# Nanobody substitutions against CutA

The target is the divalent-cation tolerance protein CutA from Pseudomonadota.

Target sequence: MTDVAAPTDALLVLTNVPPARAEAIARHCVDTGLAACVNLIPPMTSVYRWQGQIESATEQLLLIKTSQSAYPQLEAALHALHPSELPEIISVPLGPSSPRYLQWLLANVSP

Starting nanobody, numbered sequentially along the chain: DVQLQASGGGSVQAGGSLRLSCVASQNISRMSIVGWYRQVPGSQRERVALIFDGEEMYAGSVEGRFTISRDNAKNSIYLQMNNLKPEDSAVYYCRAMRRNEYWGQGTQVTVSS

Folding the sequences together gives this model.
Amino acid sequence: MTDVAAPTDALLVLTNVPPARAEAIARHCVDTGLAACVNLIPPMTSVYRWQGQIESATEQLLLIKTSQSAYPQLEAALHALHPSELPEIISVPLGPSSPRYLQWLLANVSP
Amino acid sequence: DVQLQASGGGSVQAGGSLRLSCVASQNISRMSIVGWYRQVPGSQRERVALIFDGEEMYAGSVEGRFTISRDNAKNSIYLQMNNLKPEDSAVYYCRAMRRNEYWGQGTQVTVSS
């Protein structure tokens, strides 16, 4: 396996947002250079325990392609814009990736 | 670098009003997120109000009593606080961000019963 797969700077960030704000948040992330690309997954039902009760909500998952260097600023923006005091914001490093796509991704996230 | 100067705090009796101002050192029209936060000593800073994409969002505890606004021509962000309660006493901080975030130094609001 080549070292091309080792660039750990690229991240996939997952966050769930209200459908009404999903596109505005996604566009903000791309427009500001916090993300190269955001996929908006169609609305879904989230099921979770909250304050002792099992609840559900309609949410939209955003798949945000970004870099480790942009992540703190991305997280701050998502935290500011999410209505919840405990928004779901998690990340995974990209594993092996198409070299041309990875190059494009990192070139389109502002440092 | 953008510097934010918060002002307008003070002491007021319950039921009173205050208007906080936050003046930026540079043009804030590029700031996509502007807001006000507050902090009581020993507690985490909490979101009070913000503007994003032309939409105003408020904490439940202040909805109907506080109004956030921005005036890009004056490089200013405002918080009109009406019907103040003792539990509104805190240091209030303005925030402006697009990619980077910038914070004001805070202004003290004290509401006596």

All structures and effects here are computed, and none has been confirmed by experiment.

## Design 1: p.Arg98Gln/p.Arg99Ile

What happens when the starting nanobody, the first template, trades two CDR3 arginines for neutral residues?

Prediction: Predicted affinity falls sharply. In the template, Arg98 forms a salt bridge with target Asp31, while Arg99 hydrogen-bonds to target Gln73 and the backbone of Gly33, Ser110 and Pro111. The variant cannot be placed reliably. Isoleucine's side chain cannot make those hydrogen bonds, a plausible cause, but either substitution could be responsible.

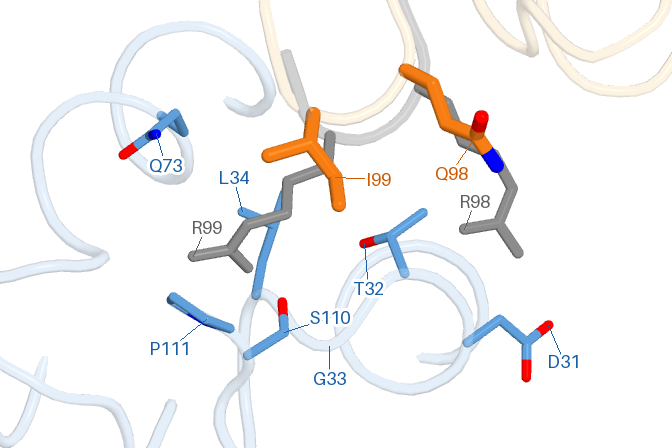
Substitutions p.Arg98Gln/p.Arg99Ile near target Asp31, Gln73 and Ser110, with old side chains gray, new ones orange and target residues blue. These views use one predicted model apiece and draw its polar contacts as dashes; the description keeps to bonds found in a majority of the models.

## Design 2: p.Phe52Met

How does methionine compare with phenylalanine in CDR2?

Prediction: Predicted affinity is far lower. The binder's Phe52 rests against Ala24, Ile25, His28 and Leu81, a largely nonpolar patch on the target's helices. Methionine is also hydrophobic, yet yields no dependable model of the complex, suggesting that the flat, rigid ring matters.

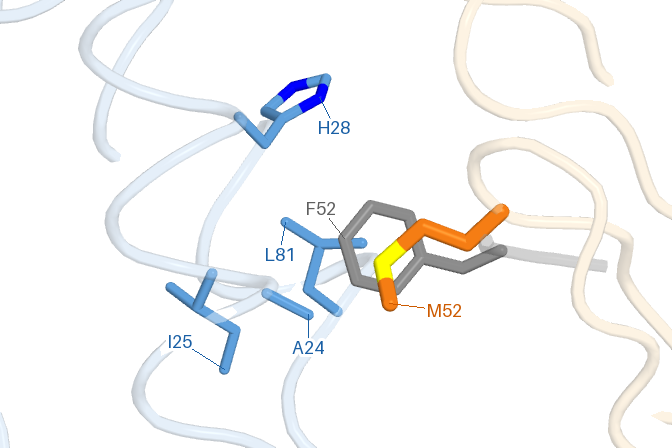
Substitution p.Phe52Met with target Ala24, Ile25, His28 and Leu81.

## Design 3: p.Ile33Ala/p.Glu55Asp

What comes of shortening side chains in CDR1 and CDR2?

Prediction: Predicted affinity is essentially unchanged, and the template stays. The binder's Ile33 lies against target His28 and Leu81, whereas alanine only grazes Leu81. Asp55 turns glutamate's marginal contact with target Arg21 into a salt bridge, and binder Met97 shifts from target Ala76 toward Ala80 and Leu81. Gains and losses may cancel.

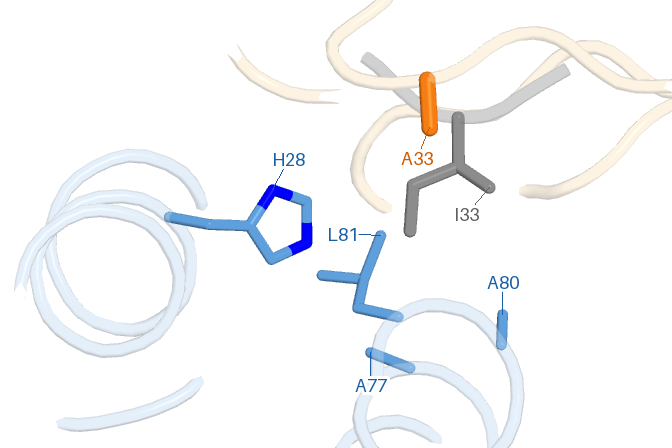
Substitution p.Ile33Ala with target His28, Ala77, Ala80 and Leu81.

## Design 4: p.Ser32Gly/p.Arg98Gly

What does glycine do in both CDR1 and CDR3?

Prediction: Predicted affinity rises, and this design becomes the template. The binder gives up Ser32's hydrogen bond to target His28 and Arg98's salt bridge to Asp31. Elsewhere, its Met97 gains contact with target Ala80, Arg99 moves from Gln73 to Ala70, and the Glu101 backbone hydrogen-bonds to Gln73. Glycine may let the loops settle more comfortably, though neither substitution can be credited alone.

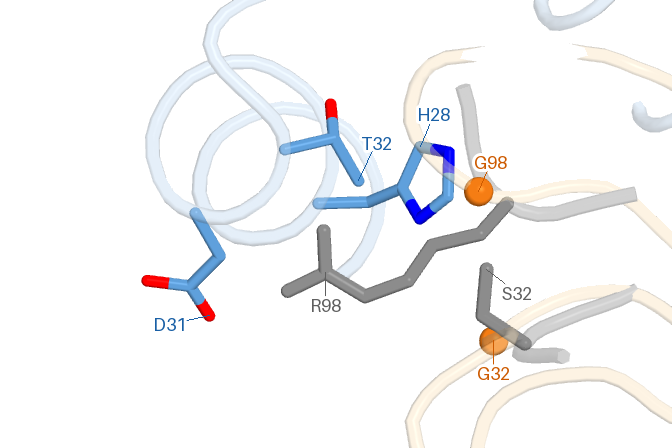
Substitutions p.Ser32Gly/p.Arg98Gly with target His28, Asp31 and Thr32.

## Design 5: p.Phe52Ser/p.Arg99Tyr

What follows from serine in CDR2 and tyrosine in CDR3?

Prediction: A steep fall in predicted affinity follows, with no trustworthy placement. Serine is too small to cover the target patch under binder Phe52. Tyrosine lacks the charge and flexibility of Arg99, which reaches the backbone of target Ser110 and Pro111. Either loss might suffice.

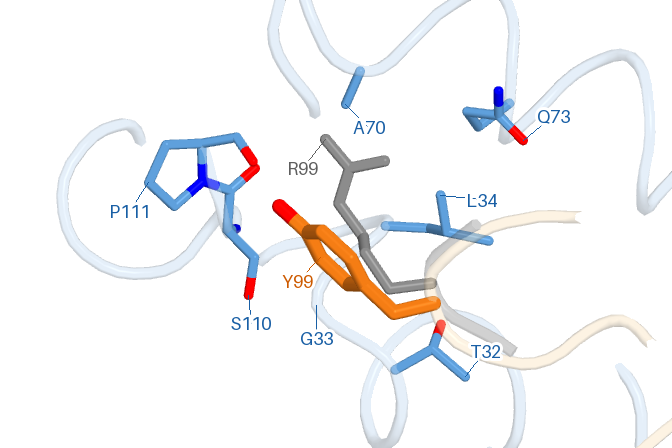
Substitution p.Arg99Tyr, overlaid on the template's pose, with target Leu34, Ala70, Ser110 and Pro111.

## Design 6: p.Ile33Val/p.Arg99Met

How do valine in CDR1 and methionine in CDR3 fare?

Prediction: Predicted affinity is much lower, and the arrangement of the complex is uncertain. Valine trims binder Ile33, which now contacts target His28, Ala77 and Leu81. Methionine keeps much of Arg99's length but none of its side-chain hydrogen-bond donors. Since design 3 tolerates alanine at 33, position 99 is the likelier cause, though unproven.

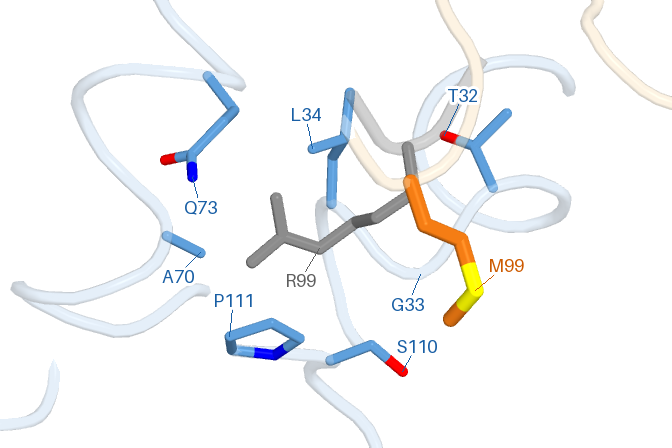
Substitution p.Arg99Met with target Leu34, Ala70, Ser110 and Pro111.

## Design 7: p.Ile33Arg

What is the effect of arginine at CDR1 position 33?

Prediction: Predicted affinity falls heavily, leaving no credible model. The binder's isoleucine sits among target His28, Ala77 and Leu81. A long, charged side chain probably finds neither room nor an acidic partner there.

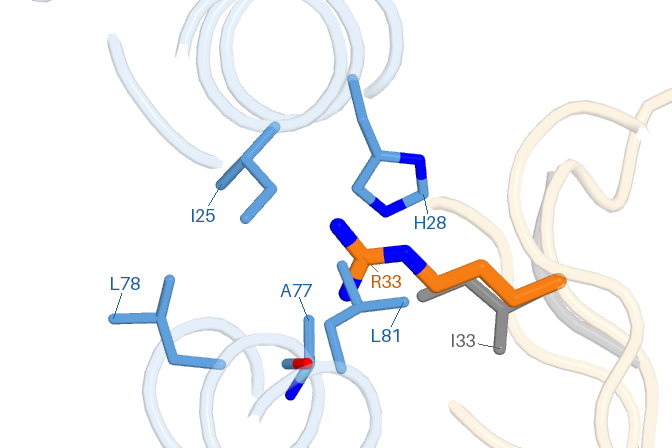
Substitution p.Ile33Arg, overlaid on the template's pose, with target His28, Ala77 and Leu81.

## Design 8: p.Phe52Ile/p.Gly98Ile

What does isoleucine bring to CDR2 and CDR3?

Prediction: The pair leaves predicted affinity far lower and the binder's position unresolved. Branched isoleucine cannot reproduce Phe52's flat face against the target helices. At binder position 98 it adds bulk where glycine just skims target His28, Thr32 and Leu34. Both could contribute.

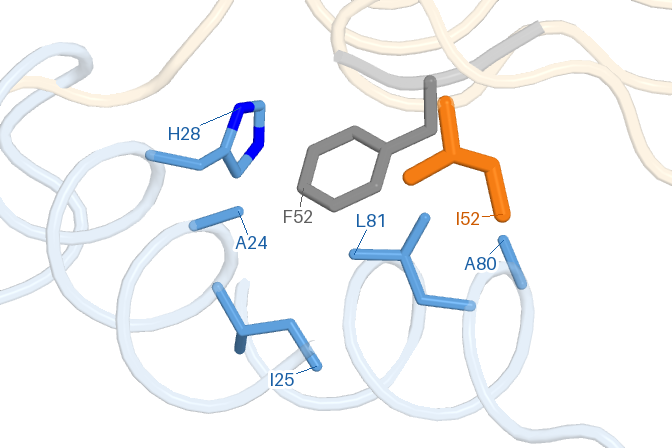
Substitution p.Phe52Ile, overlaid on the template's pose, with target Ala24, Ile25, His28 and Leu81.

## Design 9: p.Met57Glu/p.Gly98Asn

How does the binder respond to glutamate in CDR2 and asparagine in CDR3?

Prediction: Predicted affinity falls. Glu57 forms a salt bridge with target Arg21, which methionine simply leans against, while Asn98 only brushes target His28 and Thr32. Binder Arg99 regains a hydrogen bond to target Gly33 but leaves Ala70, and Glu101 loses its bond to Gln73. This partial reversal of design 4's rearrangement may outweigh the salt bridge.

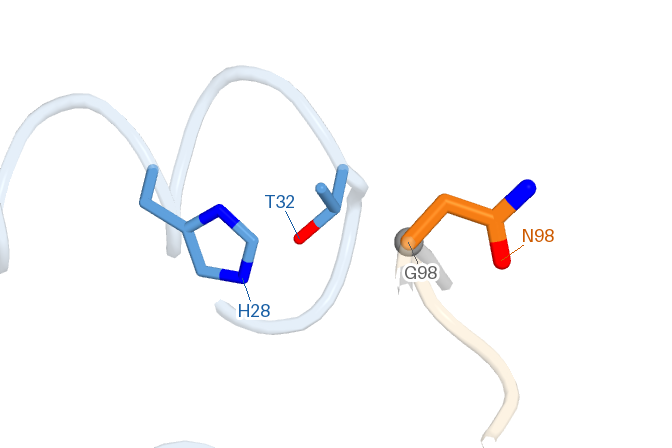
Substitution p.Gly98Asn with target His28 and Thr32.

## Design 10: p.Gly32Ser/p.Glu101Ser

What changes with serine returning to CDR1 and entering CDR3?

Prediction: Predicted affinity is far lower, with no reliable complex. The binder's Gly32 lightly meets target His28, and Glu101 bonds to target Gln73 through its backbone, which serine also has. The starting design accommodates Ser32, so the contacts offer no clear explanation.

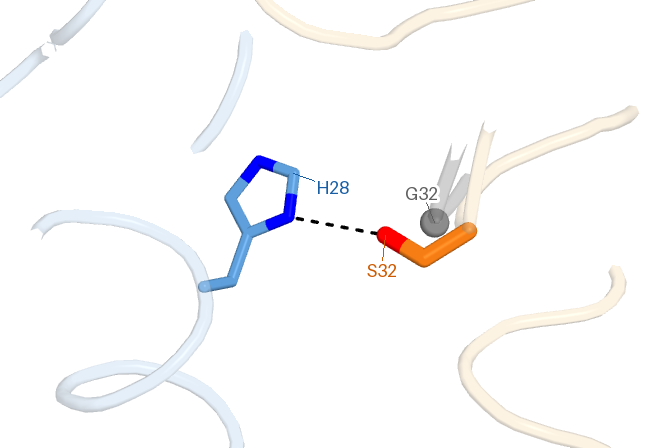
Substitution p.Gly32Ser with target His28.

## Design 11: p.Met57Phe/p.Gly98Tyr

What do aromatic rings do at CDR2 position 57 and CDR3 position 98?

Prediction: Predicted affinity falls a long way. Phe57 lies against target Arg21, as methionine does. Tyr98 hydrogen-bonds to target Asp31 and presses on Thr32, and binder Arg99 and Asn100 also gain hydrogen bonds. However, binder Ile33, Met97 and Arg99 lose contact with target Ala77, Ala80 and Ala70, respectively. Close packing on these alanines may matter more than extra polar bonds.

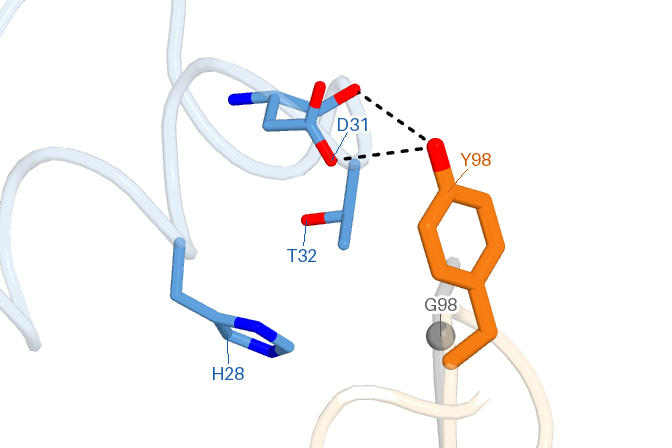
Substitution p.Gly98Tyr with target His28, Asp31 and Thr32.

## Design 12: p.Gly98Pro

How does proline compare with glycine in CDR3?

Prediction: With proline, predicted affinity is lower. Pro98 makes only faint contact with target His28 and Thr32, while binder Met97 loses target Ala80 and Arg99 loses Ala70. This single substitution suggests that glycine's small size or backbone freedom helps seat its neighbors.

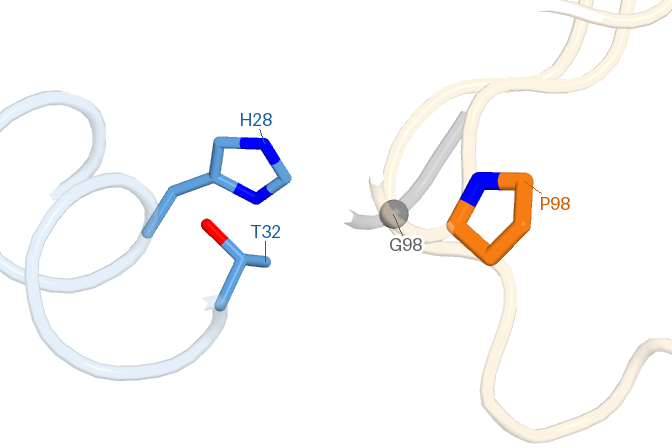
Substitution p.Gly98Pro with target His28 and Thr32.

## Design 13: p.Phe52Trp

What happens with a larger aromatic residue in CDR2?

Prediction: The fall in predicted affinity is large, and no convincing placement emerges. Tryptophan's fused rings may be too broad for the space binder Phe52 fills against target Ala24, Ile25, His28 and Leu81. Together with design 2, this points to shape as well as hydrophobicity.

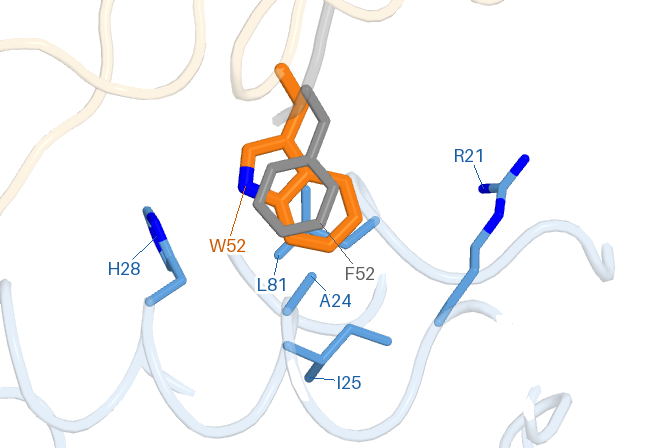
Substitution p.Phe52Trp with target Arg21, Ala24, Ile25, His28 and Leu81.

## Design 14: p.Arg95Val

What does valine do at the base of CDR3?

Prediction: Predicted affinity is much lower, and the complex cannot be modelled with confidence. The binder's Arg95 has only glancing contact with target Ala76 and Ala80, which does not explain so large an effect. It may support the loop's shape.

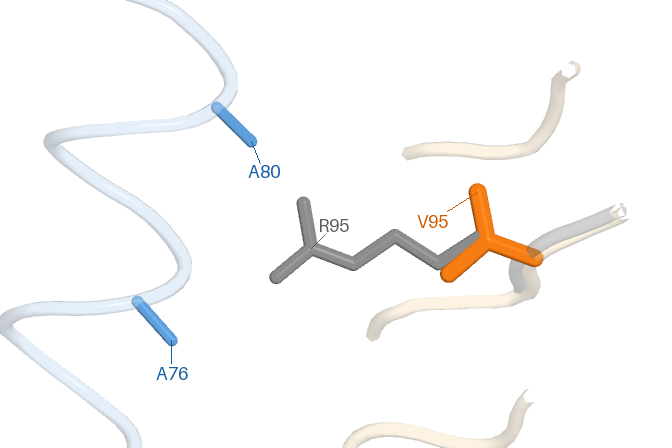
Substitution p.Arg95Val, overlaid on the template's pose, with target Ala76 and Ala80.

## Design 15: p.Glu101Asp

What results from shortening an acidic side chain in CDR3?

Prediction: Predicted affinity is higher, so this design becomes the template. The binder's Asp101 keeps the negative charge but only grazes target Gln73 and Ala76, without Glu101's backbone hydrogen bond to Gln73. The contacts do not account for the gain, although the shorter side chain may suit the loop better.

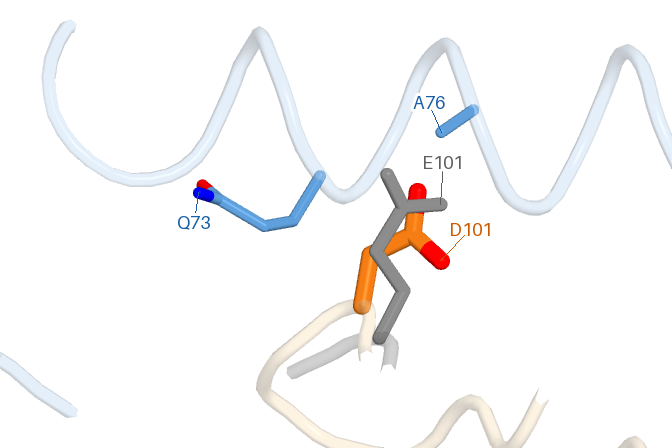
Substitution p.Glu101Asp with target Gln73 and Ala76.

## Design 16: p.Phe52Tyr/p.Arg99Ser

How do tyrosine in CDR2 and serine in CDR3 fare together?

Prediction: Predicted affinity falls steeply, and the binder's placement is unreliable. Tyrosine brings a hydroxyl to the mostly nonpolar target patch under Phe52. Serine is probably too short to replace Arg99 against target Leu34, Ala70 and Ser110. The two effects cannot be separated.

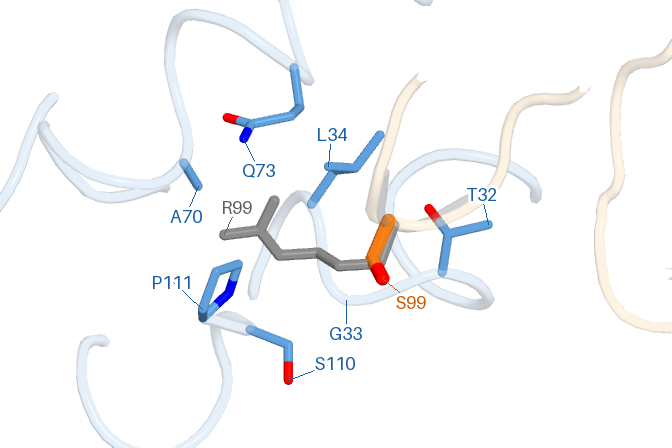
Substitution p.Arg99Ser with target Leu34, Ala70 and Ser110.

## Design 17: p.Gly32Ala/p.Ile33Tyr

What comes of enlarging neighboring residues in CDR1?

Prediction: The result is far lower predicted affinity, without a dependable model. Alanine adds a methyl group beside target His28, and tyrosine puts a large ring where binder Ile33 meets target His28, Ala77 and Leu81. Crowding is plausible, as with arginine in design 7, but neither substitution is tested alone.

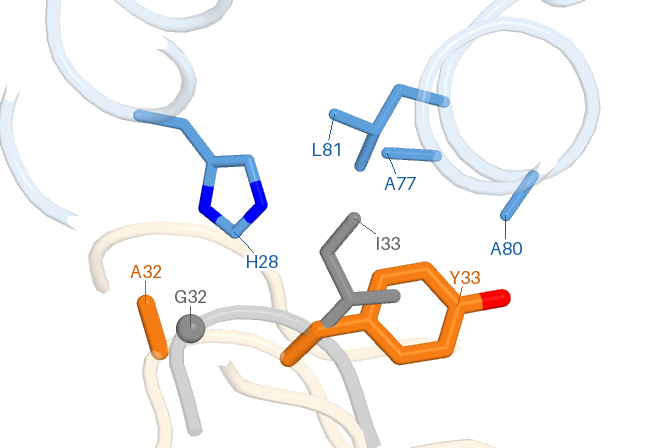
Substitutions p.Gly32Ala/p.Ile33Tyr with target His28, Ala77, Ala80 and Leu81.

## The overall best design

Design 15 is the best, carrying p.Ser32Gly/p.Arg98Gly/p.Glu101Asp. Its predicted affinity is far higher than the starting nanobody's, and its interface is modelled with moderate confidence.

Final sequence: DVQLQASGGGSVQAGGSLRLSCVASQNISRMGIVGWYRQVPGSQRERVALIFDGEEMYAGSVEGRFTISRDNAKNSIYLQMNNLKPEDSAVYYCRAMGRNDYWGQGTQVTVSS

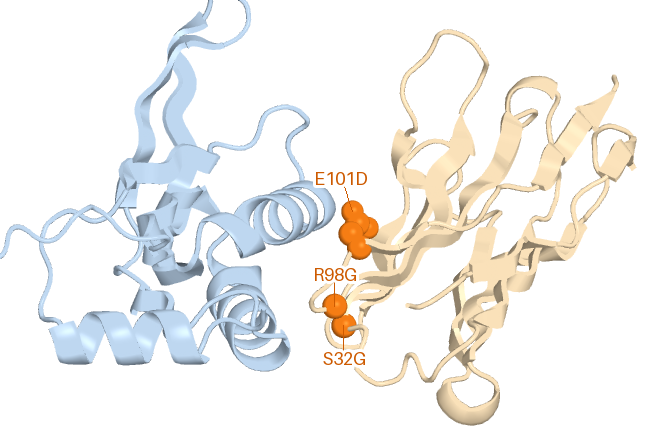
The final complex, with CutA pale blue, the nanobody pale orange and side chains that differ from the start as orange spheres.

## What CutA wants from a binder

The predictions favor nonpolar side chains fitted closely to the target's helices. Binder Phe52 covers target Ala24, Ile25, His28 and Leu81, and both methionine and tryptophan do poorly in its place. Binder Ile33 meets target His28, Ala77 and Leu81, where a compact hydrophobic residue seems preferable to a large or charged one. Binder Met97 lies on target Ala76, Ala77 and Ala80, while Leu50 adds contact with Ala80 and Asp53 with Ala24.

Arginine appears suited to reaching the target's loop backbone: binder Arg47 hydrogen-bonds to target Ala80 and His82, and Arg99 to Ser110. Every design replacing Arg99 has much lower predicted affinity, though each carries another substitution. The models also favor keeping binder Arg95, the glycine pair at 32 and 98, and aspartate at 101.

The predictions argue against reshaping Phe52, crowding position 33, stiffening position 98, or adding salt bridges and hydrogen bonds at the expense of packing against the target's helical alanines.